# Designing a minibinder against acyl-CoA thioesterase

The target was acyl-CoA thioesterase.

Target sequence: MEGHPPGYSGVSDYVYKIFPNDLNSQDTVFGGTILSLLDRIALVVAERHSGKVCVTVSIDAVHFLAPAKKGENLIIKASINNAWNSSMEIGLKVISENGFTKEQKHIVSAYFTFVAVDVEGKPTRVPRVLPESPPEMQRFEEANHRRSHRIRGNKERAELRKTFSKEVP

Starting minibinder: MSFFDFLDSGDEDYLALYLLYKMAERLFQNGYSPEQVLSAARAIIKEEGYPDDHFDPIEKFVRDYVRRRRNQ

This is the structural model for those sequences.
């Protein structure tokens, strides 16, 4: 497989109805409920793109723009942004919808990185992402920046941990 | 800790370890051996640039998982 466009694997309209048991004490949706839902939807995208068993290896900073409230619907869109050797970044957008007034608000965006593994559990090569539209090309390039920043940040933290350990007698 | 507290705190080491534990569980559910799970963890830690000491908790988790299944 040489590559696939984002539309090959994407999820355009996953709808989740909010019920009382999804709410915290302040009548907003539990963050854990949202994270679990996003991980499952993003996994489907990663599996469709790679055709392999996938595991979540990173979640980049998630920015909440507005709360989701009881009685509303969540509309979730998920699309692959980029892929690198064995890893893939799936972007998700969560919109709240009042089902009676049809008012919609963008409540969160998230970026999940998955790794595909072979039957022996080793990271394995995935198809390229072939962006077809200007928004897809922008998401493709932004994913490159997020990956570079994340890996650099991880290495800097690992180095600081060694430095503090060696400086403390 | 809630999902929002987890992400808002910026504790990237805790998130990385949490995801490695979930990776191990998912691979076990897909029939991978303990050795294959540990090999995957090593490769992911290296590829993502995580501190090398993240492997120790995952090795303990896998060892405990194997022990619990033998005791059932």
């Amino acid at each position: 497989m040489e590559g696939h466009p984002p539309g090959y694997s994407g999820v355009s309209d996953y709808v989740y109805k909010i019920f009382p048991n999804d709410l915290n004490s302040q009548d907003t949706v539990f963050g854990g409920t949202i994270l679990s839902l996003l991980d499952r939807i993003a996994l489907v995208v990663a599996e469709r793109h790679s055709g392999k068993v996938c595991v979540t290896v990173s979640i980049d900073a998630v920015h909440f723009l507005a709360p989701a409230k009881k009685g509303e619907n969540l509309i979730i869109k998920a699309s692959i942004n980029n892929a690198w050797n064995s890893s893939m970044e799936i972007g998700l957008k969560v919109i709240s919808e009042n089902g009676f007034t049809k008012e919609q608000k963008h409540i969160v965006s998230a970026y999940f990185t998955f790794v595909a593994v072979d039957v022996e559990g080793k990271p394995t090569r995935v198809p390229r992402v072939l962006p077809e539209s200007p928004p897809e090309m922008q998401r493709f390039e932004e994913a490159n920046h997020r990956r570079s920043h994340r890996i650099r940040g991880n290495k800097e933290r690992a180095e600081l941990r060694k430095t503090f350990s060696k400086e403390v007698p | 800790m809630s999902f929002f507290d987890f992400l808002d705190s910026g504790d990237e080491d805790y998130l990385a370890l949490y995801l490695l534990y979930k990776m191990a569980e998912r691979l076990f559910q897909n029939g991978y051996s303990p050795e294959q799970v540990l090999s995957a963890a090593r490769a992911i830690i290296k590829e993502e640039g995580y501190p090398d000491d993240h492997f120790d908790p995952i090795e303990k988790f896998v060892r405990d998982y194997v022990r619990r299944r033998r005791n059932q």

Every structure here was computed, and so was every verdict on whether a replacement helped, hurt or left binding alone; nothing was measured.

## Along the target's central strand

We began with a candidate carrying p.Arg26Ala, p.Ile44Phe, p.Glu48Asp and p.Pro51Val, and computed binding went down sharply. In the starting binder, Arg26 and Glu48 formed salt bridges with target Asp39 and Arg150, while Ile44 lay against target Val57 and Pro51 against Ala158 and Arg161. The candidate could not be placed reliably on the target, so we could not single out a cause.

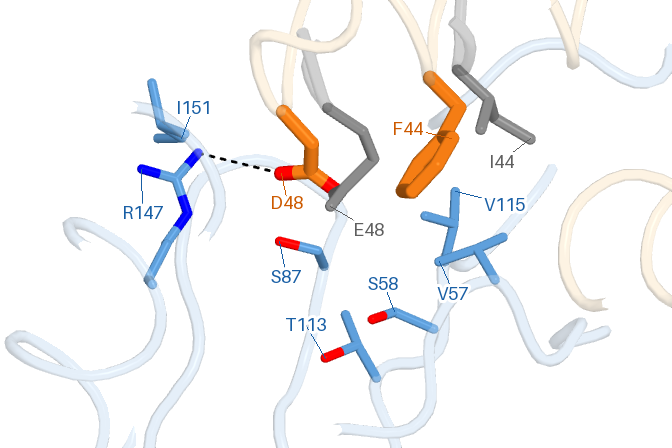
Binder replacements p.Glu48Asp and p.Ile44Phe near target Val57, Val115 and Arg147, with old side chains gray, new ones orange and target residues blue. Throughout, dashed lines are the polar contacts of just the one model drawn; the description keeps to bonds found in a majority of the models.

Next came p.Leu19Gln, p.Leu27Phe, p.Glu48Phe and p.Pro51Glu, together predicted to be severely damaging. Again no dependable complex emerged. Binder Leu19 had covered the target strand from Thr56 to Ile59, and Leu27 had touched Val55. Burying a polar glutamine against that strand may have been costly, but that was only one possibility. The starting sequence remained the working design.

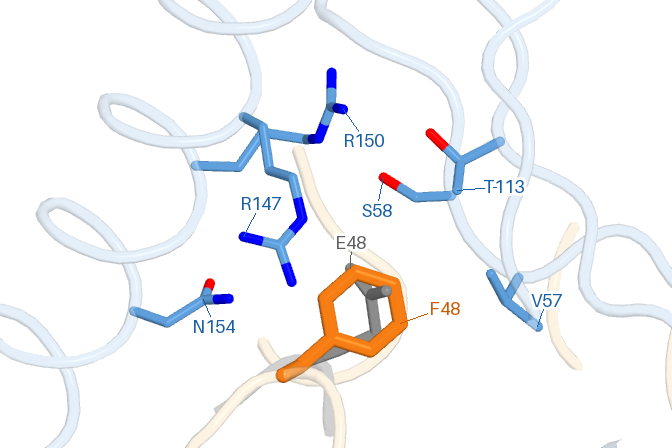
Binder p.Glu48Phe beside target Val57, Arg150 and Asn154.

## The first helix and the edges of the interface

With p.Leu7Val alone, computed binding went up. The binder's leucine had only grazed target Ile59 and Val62, whereas valine settled against Gly31 and Leu35. Its neighbours moved too: binder Phe3 gained target Ser36, Asp39 and Ile59, while Phe4 left Gly31 and Phe64, and Arg26 lost its bridge to Asp39. The smaller side chain probably let the first helix seat itself better. This became the working design.

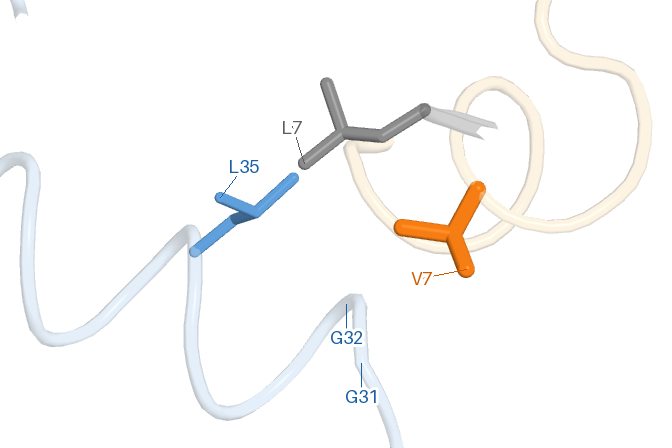
Binder p.Leu7Val near target Gly31, Gly32 and Leu35, with the old binder laid onto the new pose.

A candidate combining p.Phe4Tyr, p.Leu19Ala, p.Glu47Asp and p.Asp53Pro came out far behind in the prediction. Binder Ala19 reached only target Val57 and Ser58, Tyr4 hardly met the Phe30 region, and Pro53 gave up the salt bridge to Arg161. Asp47 made a backbone hydrogen bond to target Arg147, but the binder shifted and Phe3 lost its recent gains. Thinner packing and a lost charge pair could both have contributed.

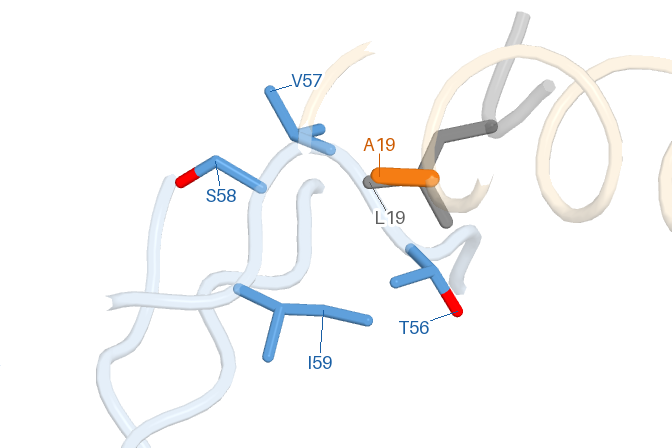
Binder p.Leu19Ala opposite target Thr56, Val57, Ser58 and Ile59.

Then we had p.Gln36His, p.Gly49His, p.Asp53His and p.His54Glu, a set predicted to bind more weakly. Binder His36 kept the contact with target Glu120, His49 added packing on Ile151 and Lys155, and Glu54 found no lasting partner. However, His53 merely rested against target Arg161 where aspartate had paired with its charge, and binder Glu48 lost its bridge to Arg150. Apparently the extra packing did not cover those losses.

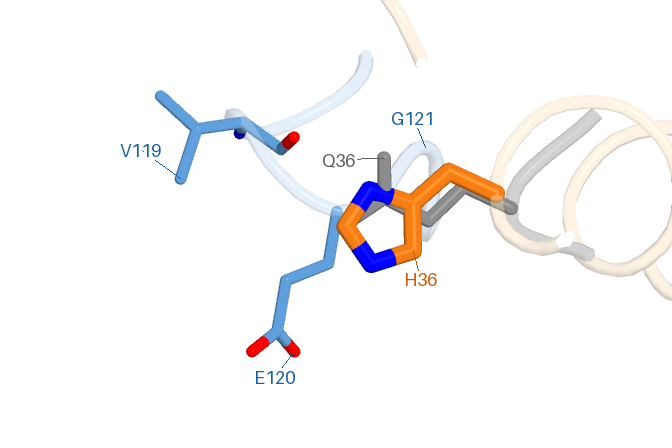
Binder p.Gln36His beside target Val119, Glu120 and Gly121.

The combination of p.Phe3Leu, p.Met23Ala, p.Glu48Phe and p.Phe61His was predicted to be tolerated, with little net change. Binder Leu3 held a smaller patch, target Leu35 and Ser36, and Ala23 still touched Val55. Phe48 traded the Arg150 salt bridge for packing on target Thr113 and Val115, while binder position 61 stayed off the interface. Gains and losses may have cancelled, and the working design stood.

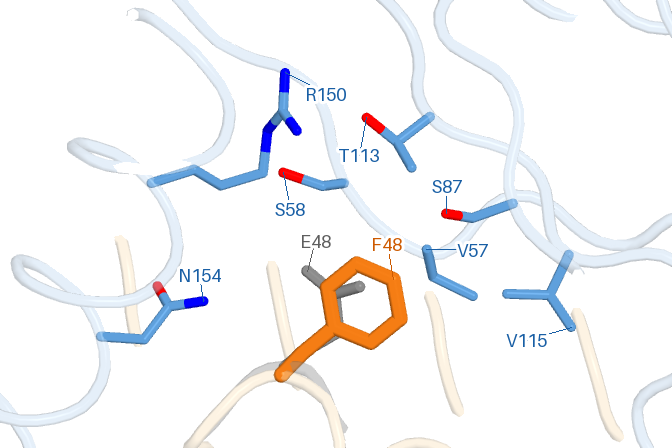
Binder p.Glu48Phe among target Val57, Thr113, Val115 and Arg150.

## The second helix and the Phe3 patch

For p.Glu12Arg, p.Leu15Ser, p.Leu19Ile and p.Leu27Phe, computed binding fell a long way. Binder Arg12 put a positive charge beside target Arg157, and Ser15 lost the hydrophobic contact with Ile59. Ile19 kept leucine's partners and Phe27 added target Val117, yet the binder moved on the surface. Repulsion and the loss of nonpolar packing were both plausible explanations.

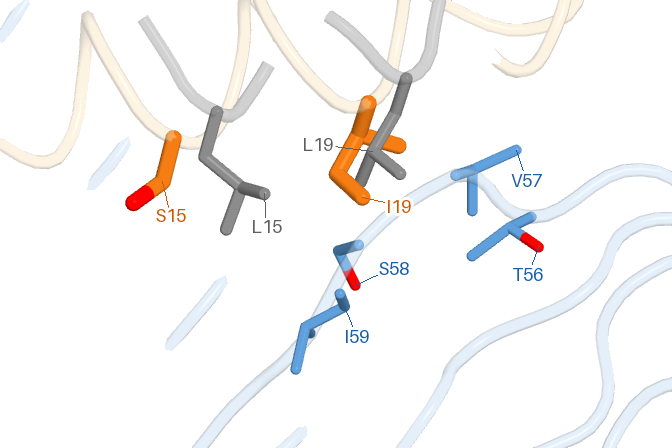
Binder p.Leu19Ile and p.Leu15Ser along target Thr56 to Ile59.

A candidate with p.Phe3His, p.Asp13Glu, p.Leu19Phe and p.Arg26Gln was predicted to bind much more weakly. Binder His3 let go of the patch around target Leu35, and Glu13 kept Arg161 but lost Arg157. Gln26 exchanged arginine's contacts with target Leu43, Glu47 and Cys54 for hydrogen bonds to Thr56. Phe19 still covered the strand, but the pose changed and binder Phe4 and Phe6 lost contacts, so the trouble seemed widely spread.

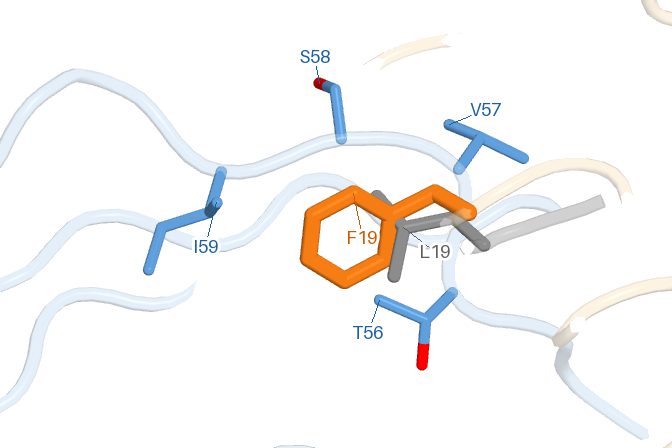
Binder p.Leu19Phe against target Thr56, Val57, Ser58 and Ile59.

What about p.Leu19Tyr by itself? It was predicted to be highly damaging. Tyrosine touched the same target residues, Thr56 to Ile59, but binder Phe3 came away from target Ser36, Asp39 and Ile59. So an unchanged set of neighbours did not guarantee an equal fit. Since smaller, polar and differently branched side chains here had also appeared only in much poorer candidates, the site may have suited leucine's particular shape.

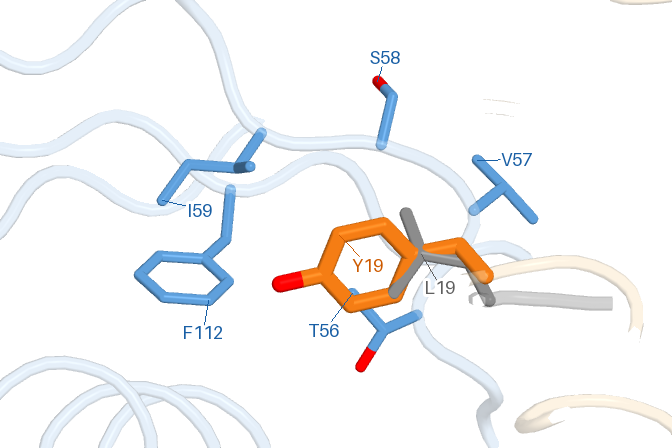
Binder p.Leu19Tyr with target Thr56 to Ile59 and Phe112.

Another single replacement, p.Phe3Lys, sent computed binding down. The binder's ring had spanned target Gly32, Leu35, Ser36, Asp39 and Ile59. Lysine made no stable contact, even with that aspartate available, and binder Phe4 lost target Phe30, Gly32 and Thr33. Taken with the leucine and histidine candidates, this suggested that a hydrophobic side chain here anchored the first helix.

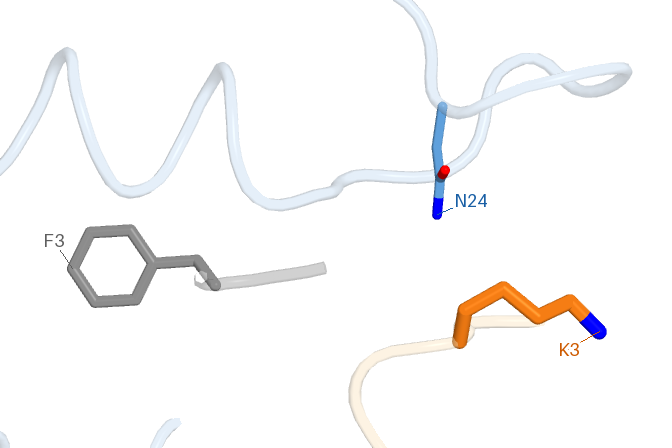
Binder p.Phe3Lys and target Asn24, with the old binder laid onto the new pose.

With p.Met23Phe, the candidate came out far behind in the prediction. The ring touched target Val55, just as methionine had, but binder Phe3 lost target Gly32, Ser36 and Asp39, despite gains elsewhere by binder Ile44 and Glu48. Remember that alanine had been accommodated here. Rigid bulk probably kept the binder from sitting properly.

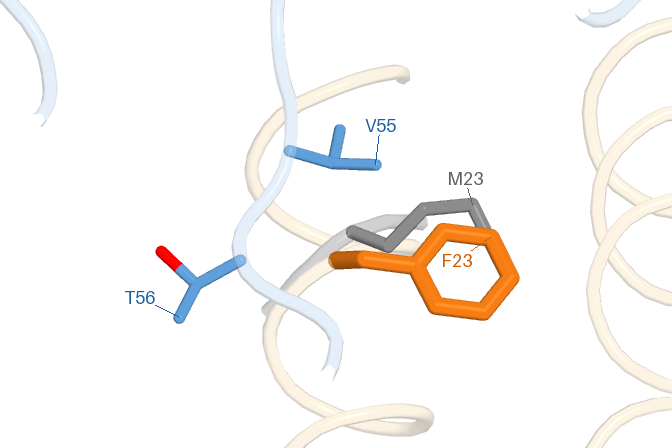
Binder p.Met23Phe beside target Val55 and Thr56.

## The third helix and its surroundings

We then came to p.Leu15Thr, p.Lys22Ala, p.Ile44Asp and p.Glu48Gln, for which computed binding dropped steeply. In the working design, binder Leu15 and Ile44 packed on target Ile59 and Val57, while Lys22 and Glu48 paired with Asp39 and Arg150. The replacements made two nonpolar positions polar and removed both of those charges. Any of this could have mattered, but no trustworthy arrangement was found to tell us which.

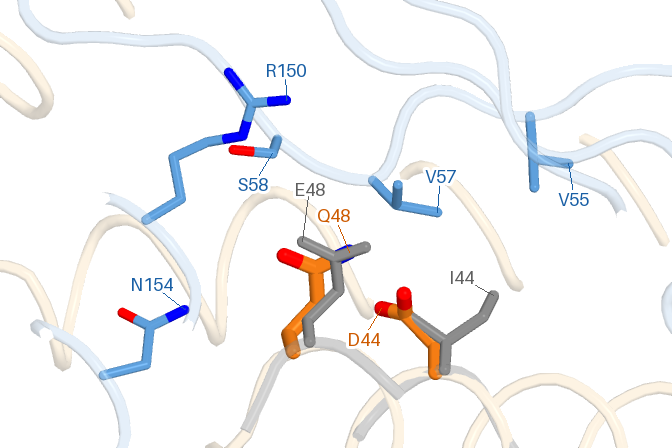
Binder p.Glu48Gln and p.Ile44Asp near target Val55, Val57 and Arg150.

The candidate bearing p.Glu12Pro, p.Met23Ala, p.Ala40Phe and p.Asp52Glu was predicted to bind more tightly. Binder Ala40 had scarcely reached target Gly121, whereas Phe40 spread across Val55, Val115, Val117 and Pro123, a nonpolar surface well suited to a ring. Pro12 and Ala23 retained target Arg157 and Val55, and Glu52 stayed out of contact. Binder Leu27 and Ile44 also picked up target Val117 and Val115. Phe40 was the likeliest contributor, perhaps with Ala23 making room, but it was never tried alone. All four replacements entered the working design.

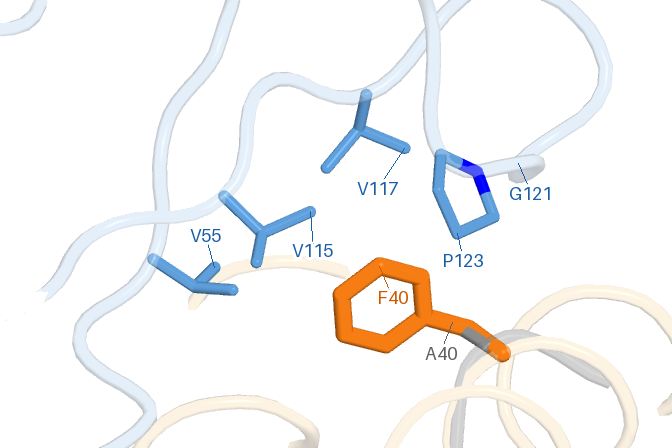
Binder p.Ala40Phe among target Val55, Val115, Val117, Gly121 and Pro123.

On that background, p.Phe4Tyr, p.Asp13Glu, p.Ile44Leu and p.Tyr50Asn lowered computed binding. Binder Tyr4 added a hydrogen bond to target Thr33, and Glu13 preserved the Arg161 bridge. But Leu44 lost target Val115, Asn50 bonded to Asn154 in place of tyrosine's bond to the Val57 backbone, and binder Glu48 slipped off Val57. A looser hold around that strand may have outweighed the new hydrogen bonds.

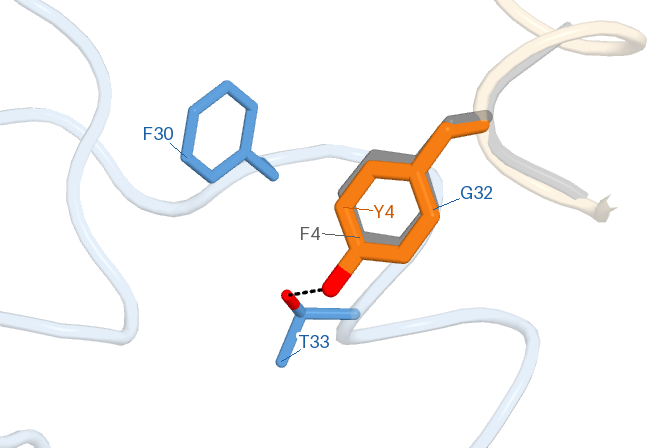
Binder p.Phe4Tyr beside target Phe30, Gly32 and Thr33.

On its own, p.Glu48Phe left computed binding essentially unchanged. The binder kept target Val57 and the backbone hydrogen bond to Asn154, while exchanging the Arg150 salt bridge for packing on Thr113 and Val115. A charge pair and a nonpolar contact seemed about equally useful here, and the working design kept its glutamate.

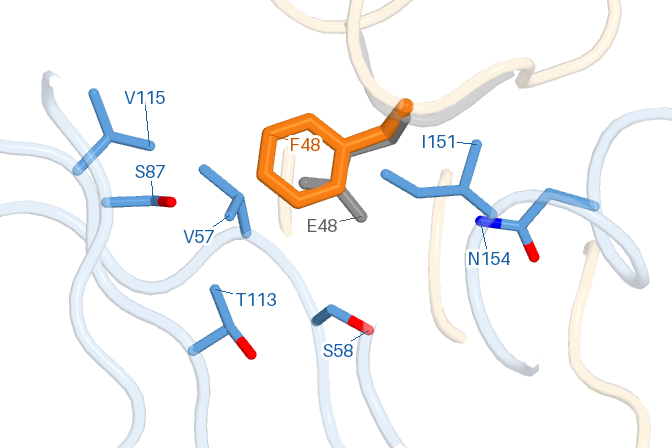
Binder p.Glu48Phe near target Val57, Thr113, Val115 and Asn154.

## What this target wanted

The best design overall carried p.Leu7Val, p.Glu12Pro, p.Met23Ala, p.Ala40Phe and p.Asp52Glu. It came out ahead of the start in the prediction, with a confidently modelled interface.

Final minibinder: MSFFDFVDSGDPDYLALYLLYKAAERLFQNGYSPEQVLSFARAIIKEEGYPEDHFDPIEKFVRDYVRRRRNQ

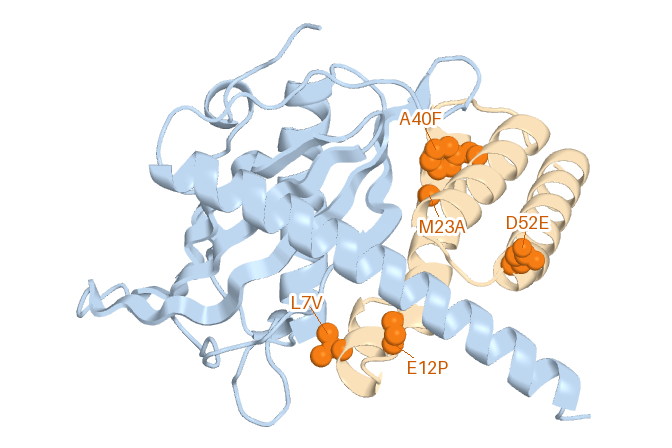
The whole final complex, with the target pale blue, the binder pale orange and side chains that differ from the start as orange spheres.

So what did the predictions favor? At the centre, they favored well-fitted hydrophobic side chains along the target's Val55 to Ile59 strand: binder Leu15, Leu19, Leu27 and Ile44, with Phe40 extending across target Val115, Val117 and Pro123. Binder position 23 could be as small as alanine. In the first helix, they favored a hydrophobic residue at position 3 and a compact valine at position 7, both against target Leu35, with Phe4 alongside.

Around that core, the best design paired binder Asp13 and Asp53 with target Arg161, and Lys22 with Asp39. Binder Arg26, Tyr32 and Tyr50 hydrogen-bonded to the target backbone, although none of these polar positions was tested alone. Binder position 48 accepted either glutamate or phenylalanine.

The clearest things to avoid, on these predictions, were tyrosine at binder position 19, phenylalanine at 23 and lysine at 3. The combined replacements also argued, less firmly, against polar side chains at 15 and 44 and against a positive charge facing target Arg157. Extra bulk appeared welcome where it filled unused space, and costly where it disturbed the seating of the first helix.